The target is a UPF0033 domain-containing protein from Methanoculleus, and the sequence used here may be just one domain of it. The site in question is a helical face, together with a neighboring strand and loop and part of a second helix.

Target sequence: MYADLTADCIGACEAPMLIVKEMFGRLKKGQVLQVETDKPGVVQDVTSWAESQGFSIEEQLKNAGVTTLYIRKTAEWSEEQEKTVQTAEQRR

The binder is a nanobody of 116 residues, with this starting sequence: QVQLQESGGGLVQAGGSLRLSCVASGRTDDIFIMVWFRQAPGKERKFVAAIAELGTGYAESVKGRFTISRDNAKNTVHLQMNSLKPEDTAVYYCHSWALYTGRKYWGKGTQVTVSS

Folding the sequences together gives this model.
């Protein structure tokens, strides 16, 4: 399975959302981020974030306690654009 | 290909301050994040703070007391530690990731000891 960047969040990866967003922001539209983690909380946080942004989770694999997610950047995204959406939602 | 070197550790009384530095050398153009971890004797290595292009993150136990910052060259990262407590005693490690290679780098650590 092909990915353009890999976020290895196995073990000592305590700022996973900062790492994921940094790498994802550097992808071009249509490119794929692979996320590897042994932490169910990271899987939940990354999955929820991707779904909230409308990105496609192309594949999710689990082997020996490690979950691998493949997330496609299906639309242009930046942290400024995300902050605008979050602010509008919070106003409600 | 990347070497990380911590400095600034030492012995300090509770309530005091220390400023740690981490210098990255070698092929650093691919480094996208710099992180501080700490490890107390007999315990797991724990996250302290991180800095990347999009922002910073802190462990809850250090928020308001510690500040991570980066030099203009982005090859040196600092951890300003204020209002130090004995619980902050640990070896502090600098950690970084390379974006395209996926390589992870660790420094050798610097000891911080906070006496009561």

Residues are numbered sequentially along each chain, not by an antibody scheme. All structures and outcomes here are computed, so they are plausible predictions that no experiment has checked. Each mutant is compared with the baseline, the best design up to that point. The starting nanobody, which the model cannot place on the target with confidence, is the first baseline.

With arginine in place of Tyr100, in the binder's CDR3, predicted binding is essentially unchanged. Neither version settles into a reliable position, so there are no contacts to compare, and the baseline stays.

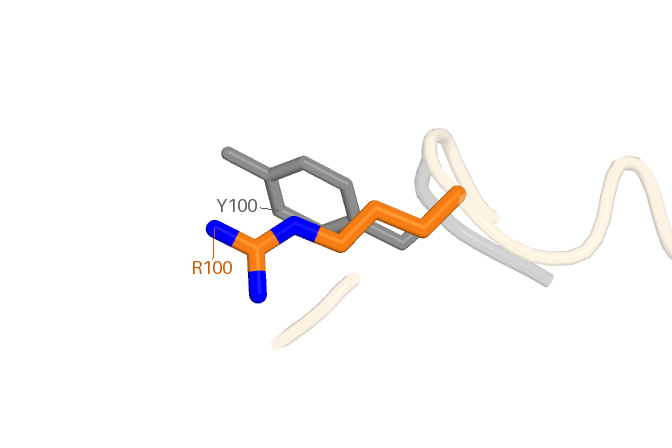
Arginine in place of Tyr100, with the old binder laid onto the new pose and the old side chain gray, the new one orange and target residues blue, though none is near enough to draw here. Only one of the repeated predictions is pictured each time, with dashes for its possible hydrogen bonds; the text follows the consensus of the predictions, so the two can differ.

Glutamine in place of Glu53, in CDR2, also leaves predicted binding about where it was. The swap removes a negative charge while keeping the shape, but the complex remains undefined and the swap is dropped.

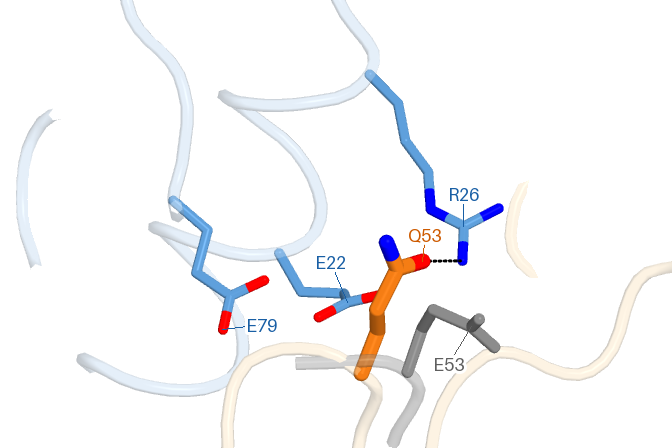
Glutamine in place of Glu53, with target residues Glu22, Arg26 and Glu79.

Histidine in place of Leu54 together with glutamate in place of Tyr58, both in CDR2, gives a predicted gain. The nanobody now has a credible position. His54 lies against the target's Glu22 and Glu79 and hydrogen bonds to both, while its backbone bonds to target Glu22 and Lys83. Glu58 makes no lasting contact. Histidine, which can donate hydrogen bonds to carboxylates as leucine cannot, looks the likelier contributor, but the swaps are not separated. Both enter the baseline.

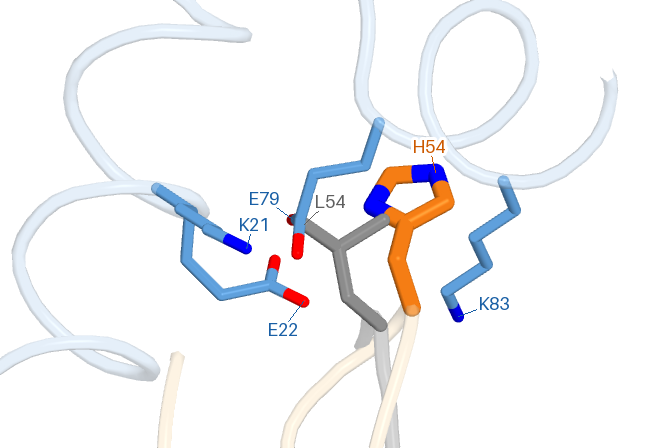
Histidine in place of Leu54, with target residues Lys21, Glu22, Glu79 and Lys83.

Arginine in place of Trp97, in CDR3, is predicted to boost binding. The tryptophan rests against target Ala7, Asp8, Ile19 and Met23. Arginine keeps only Ile19 of these packing partners, but adds a hydrogen bond to the backbone of target Asp8. A long, flexible side chain with a donor at its tip seems to suit this acidic neighborhood better than a broad ring does. Arg97 is carried forward.

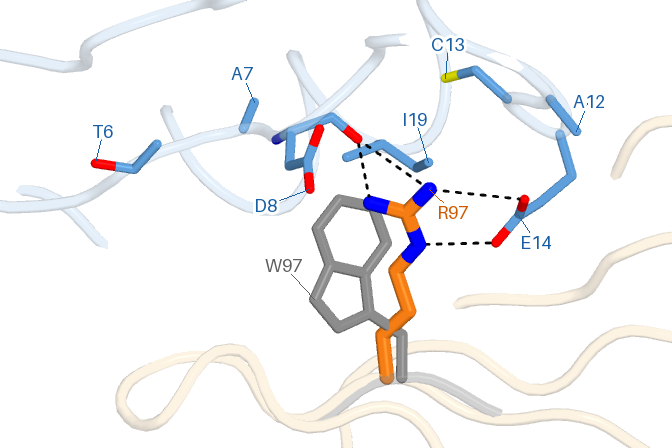
Arginine in place of Trp97, with target residues including Asp8, Glu14 and Ile19.

Tyrosine in place of Arg97 brings a large predicted loss. The baseline's bond to the target's Asp8 backbone and its contact with Ile19 give way to a complex the model cannot resolve. Since tryptophan supports a defined complex here, neither aromatic character nor the missing charge fully explains this.

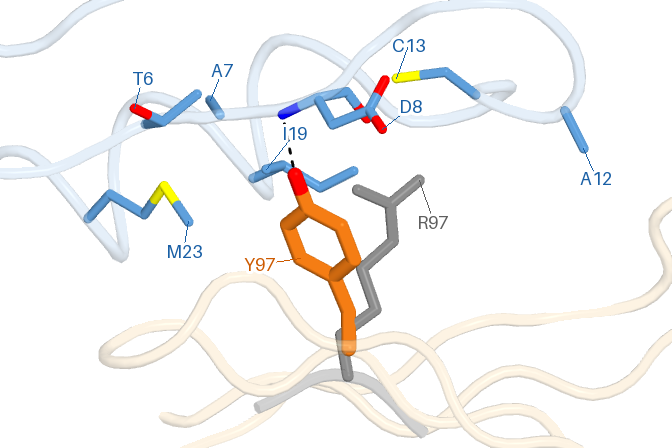
Tyrosine in place of Arg97, with target residues including Asp8, Ile19 and Met23.

A mutant with valine in place of Phe32, in CDR1, and glutamate in place of Gly57, in CDR2, is inferior by the score. Phe32 spans target Ile19, Glu22 and Met23, whereas the smaller valine reaches only Met23. Glu57 meets target Ala15, where glycine had only grazed Leu18. Thinner hydrophobic packing could be responsible, as could an extra negative charge near target Glu14. Neither swap is kept.

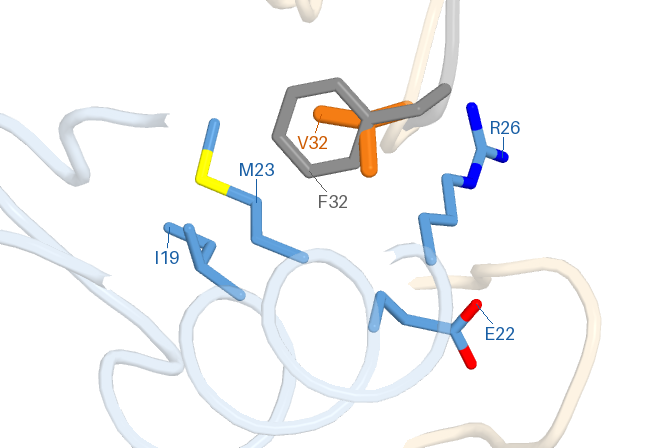
Valine in place of Phe32, with target residues Ile19, Glu22, Met23 and Arg26.

Lysine in place of Val35, in CDR1, combined with tryptophan in place of His54, is predicted to diminish binding sharply. No dependable arrangement survives. Val35 has no steady partner in this baseline, but His54 is hydrogen bonded to target Glu22 and, through its backbone, Lys83. A bulky indole may not fit that polar spot, though the lysine could equally be at fault.

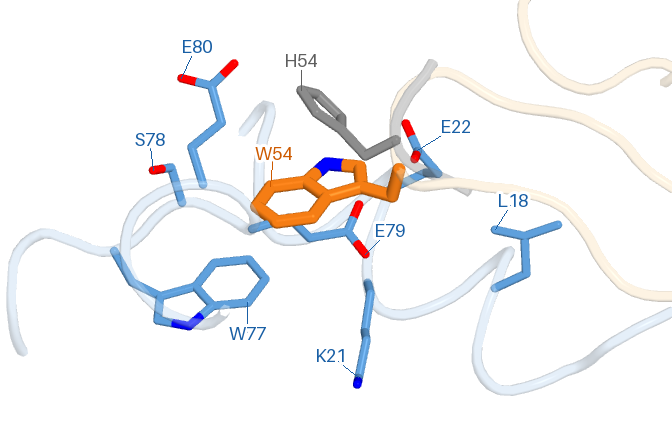
Tryptophan in place of His54, with the mutant laid onto the earlier design's pose and target residues including Leu18, Glu22, Glu79 and Glu80.

With serine in place of Gly55, in CDR2, and glutamine in place of Arg97, predicted binding is greatly reduced. The model again loses track of where the nanobody sits. Gly55 only brushes target Leu18 and Glu22, although glycine may permit a loop shape that serine resists. Glutamine can donate hydrogen bonds, but may be too short to reach the target's Asp8 backbone as arginine does.

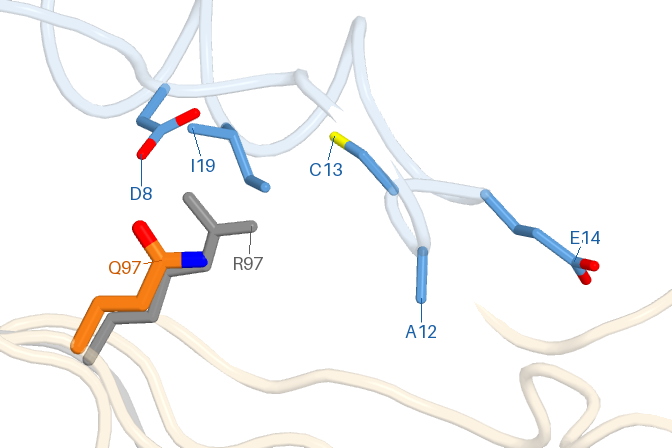
Glutamine in place of Arg97, with target residues including Asp8, Glu14 and Ile19.

Histidine in place of Arg97, on its own, is far inferior by the score. This complex is also unresolved, leaving no counterpart to arginine's contacts with target Asp8 and Ile19. The two largest residues tried here, arginine and tryptophan, are the ones that support a defined complex, which suggests that reach matters.

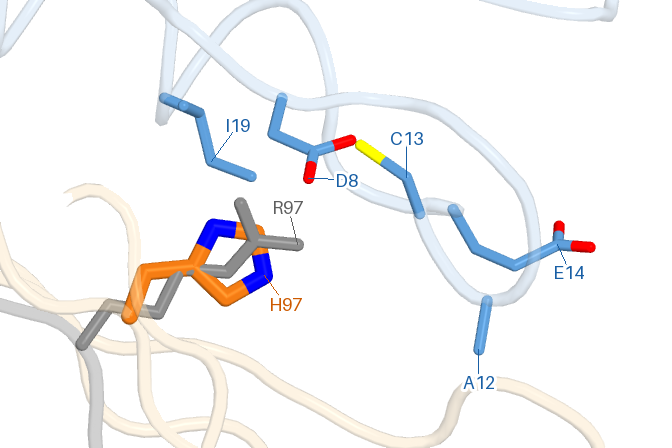
Histidine in place of Arg97, with target residues including Asp8, Ala12, Glu14 and Ile19.

The mutant carrying valine in place of Phe32 and leucine in place of Ala52, in CDR2, is predicted to bind much more weakly. Its placement becomes uncertain. In the baseline, Ala52 sits against target Leu18 and Glu22, and Phe32 covers the adjoining part of the same helix. Shrinking one side chain while enlarging the other plausibly spoils that fit.

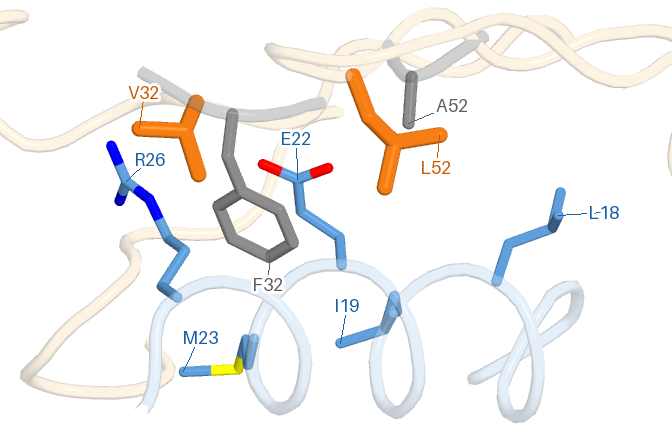
Valine in place of Phe32 and leucine in place of Ala52, with target residues Leu18, Ile19, Glu22, Met23 and Arg26.

Pairing leucine in place of Ala52 with leucine in place of His54 produces a large predicted loss. This time the complex can be read. Leu52 touches target Leu18 and Glu22 just as alanine does, so its bulk finds no new partner. Leu54 still meets target Glu22, but the hydrogen bonds and the Glu79 contact are gone. The binder's Ile33 also loses target Leu18, hinting that the surfaces have shifted.

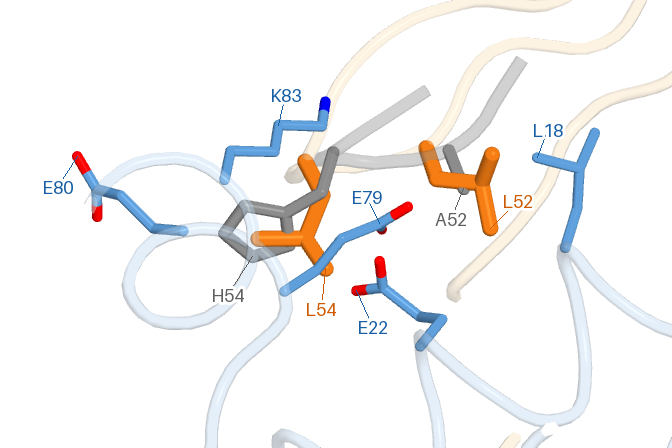
Leucines in place of Ala52 and His54, with target residues Leu18, Glu22, Glu79, Glu80 and Lys83.

Predicted binding falls steeply with tyrosine in place of Arg97 and leucine in place of Tyr100. The baseline has Arg97 at target Asp8 and Ile19 and Tyr100 against target Leu5, while the mutant has no trustworthy placement. Tyr97 does this by itself, so we learn only that Leu100 does not rescue it.

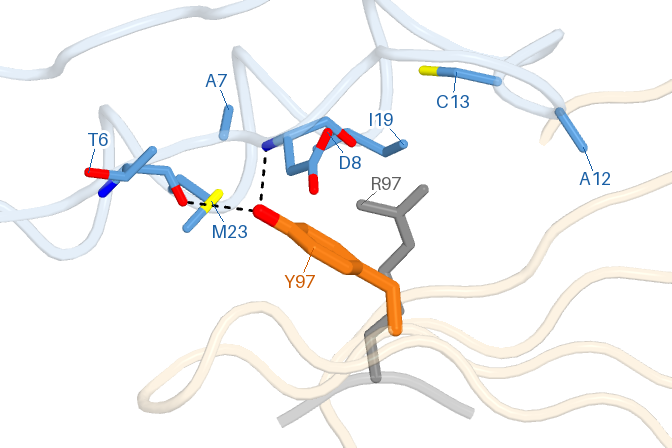
Tyrosine in place of Arg97, with target residues including Asp8, Ile19 and Met23.

With tyrosine in place of Thr56, in CDR2, and arginine in place of Tyr100, predicted binding is improved. The contacts do not show why: Tyr56 skims target Leu18 as threonine did, and Arg100 takes over the contact with target Leu5. Arg100 made no difference earlier, but that design had no defined interface, so either swap could matter now. Both join the baseline.

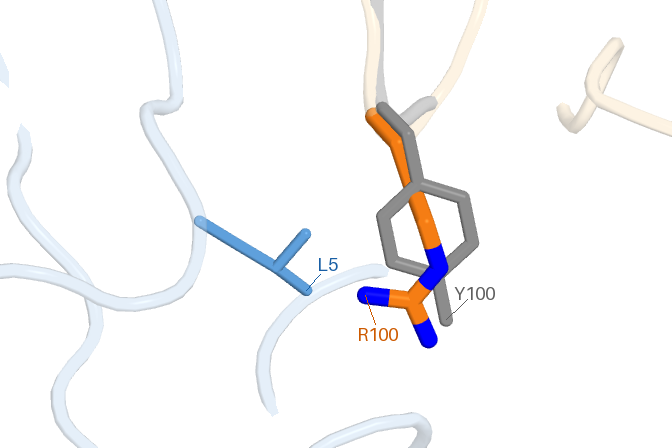
Arginine in place of Tyr100, with target residue Leu5.

Leucine in place of Ile33, in CDR1, along with leucine in place of His54, is predicted to diminish binding greatly. Leu33 keeps target Leu18 and adds Ile19. Leu54 retains packing and a backbone bond with target Glu22, but gives up the side-chain bonds to Glu22 and Glu79, the backbone bond to Lys83 and the contact with Glu80. Two different pairings now point to the value of His54, though neither isolates it.

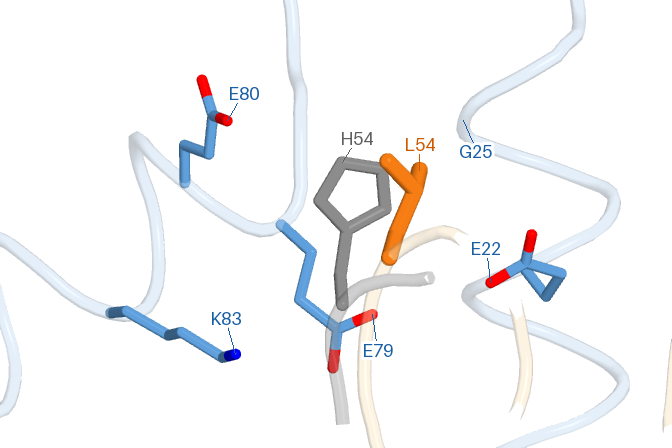
Leucine in place of His54, with target residues including Glu22, Glu79, Glu80 and Lys83.

The mutant with lysine in place of Gly57 is predicted to bind more tightly. Glycine has no persistent contact in this baseline, whereas lysine lies against target Ala15. Glutamate reached the same residue in an inferior double mutant, so positive charge near target Glu14 may also help, although Lys57 forms no salt bridge. This becomes the baseline.

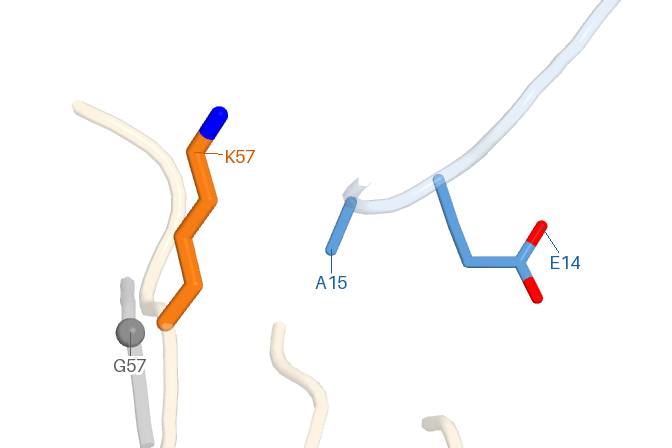
Lysine in place of Gly57, with target residues Glu14 and Ala15.

Phenylalanine in place of Leu99 and leucine in place of Arg100, both in CDR3, add up to a large predicted loss. Phe99 meets the same target residues as leucine, namely Leu5, Met23 and Arg26, while position 100 loses what had become a faint touch on target Leu5. Such small contact changes hardly account for the result. Crowding by the ring or the loss of a positive charge may contribute.

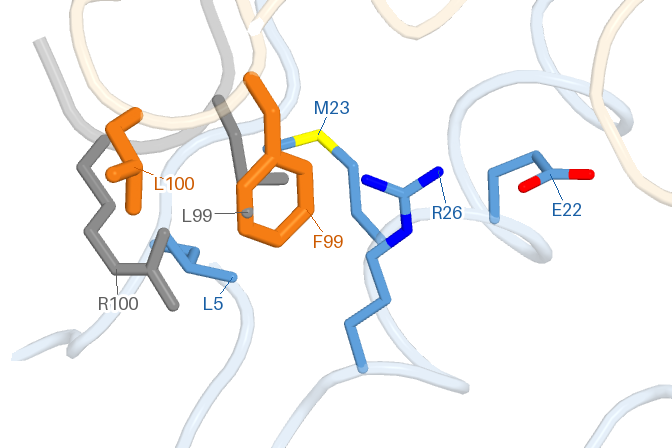
Phenylalanine in place of Leu99 and leucine in place of Arg100, with target residues Leu5, Glu22, Met23 and Arg26.

Arginine in place of Val35 is predicted to weaken binding severely. Val35 now lies against target Glu14, so a salt bridge might seem within reach, yet the model can no longer position the nanobody. Lysine here also belonged to a much inferior mutant, suggesting that there is little room for a long, charged side chain.

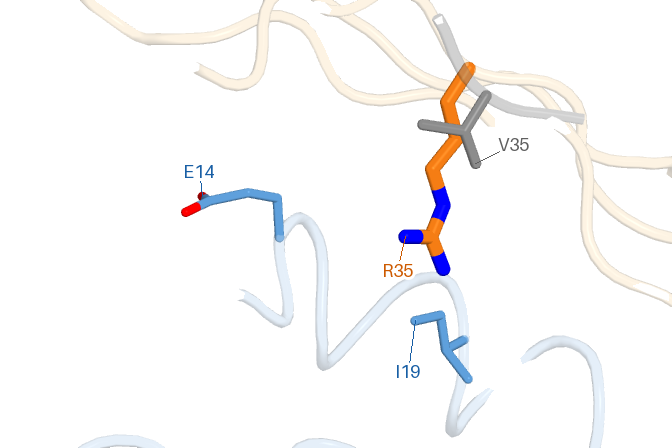
Arginine in place of Val35, with target residues Glu14 and Ile19.

The best design overall carries His54, Tyr56, Lys57, Glu58, Arg97 and Arg100. It is far superior to the start by the score, and its interface is modelled with confidence.

Final sequence: QVQLQESGGGLVQAGGSLRLSCVASGRTDDIFIMVWFRQAPGKERKFVAAIAEHGYKEAESVKGRFTISRDNAKNTVHLQMNSLKPEDTAVYYCHSRALRTGRKYWGKGTQVTVSS

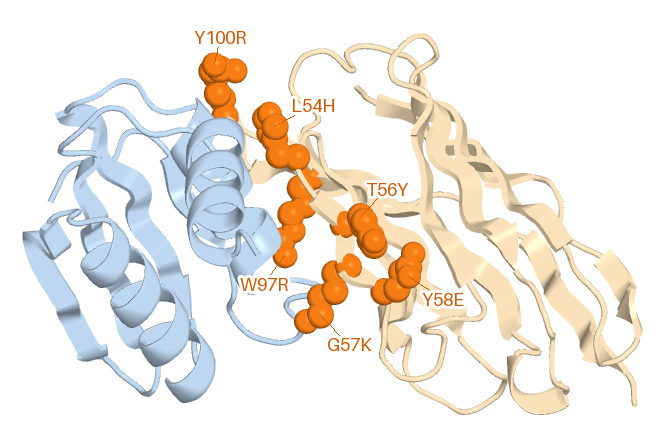
The whole final complex, with the target pale blue, the binder pale orange and the side chains that differ from the start as orange spheres.

The predictions favor a binder that covers the target's hydrophobic helical face and meets the charges around it. The binder's Phe32, Ile33, Ala52 and Leu99 share the work of covering target Leu5, Leu18, Ile19 and Met23. Mutants that alter these side chains are all inferior, though always as double swaps. The binder's Val35 and its framework residues Phe37 and Phe47 surround target Glu14.

On the polar side, the predictions favor a compact hydrogen-bonding residue at binder position 54, where histidine engages target Glu22, Glu79 and Lys83. Position 97 does best with the long reach of arginine, which bonds to the target's Asp8 backbone and, in the final design, forms a salt bridge with Glu14. Lysine suits position 57, beside target Ala15. The binder's unchanged Lys104 pairs with target Asp8, and its Glu53 pairs with target Arg26 despite lying near the like charge of Glu22.

The predictions argue against shorter side chains at binder position 97 and long, charged ones at 35. Less directly, they disfavor a hydrophobic residue at 54, a small one at 32 and extra bulk at 52. Positive charge appears to help against this acidic site only where there is room for it.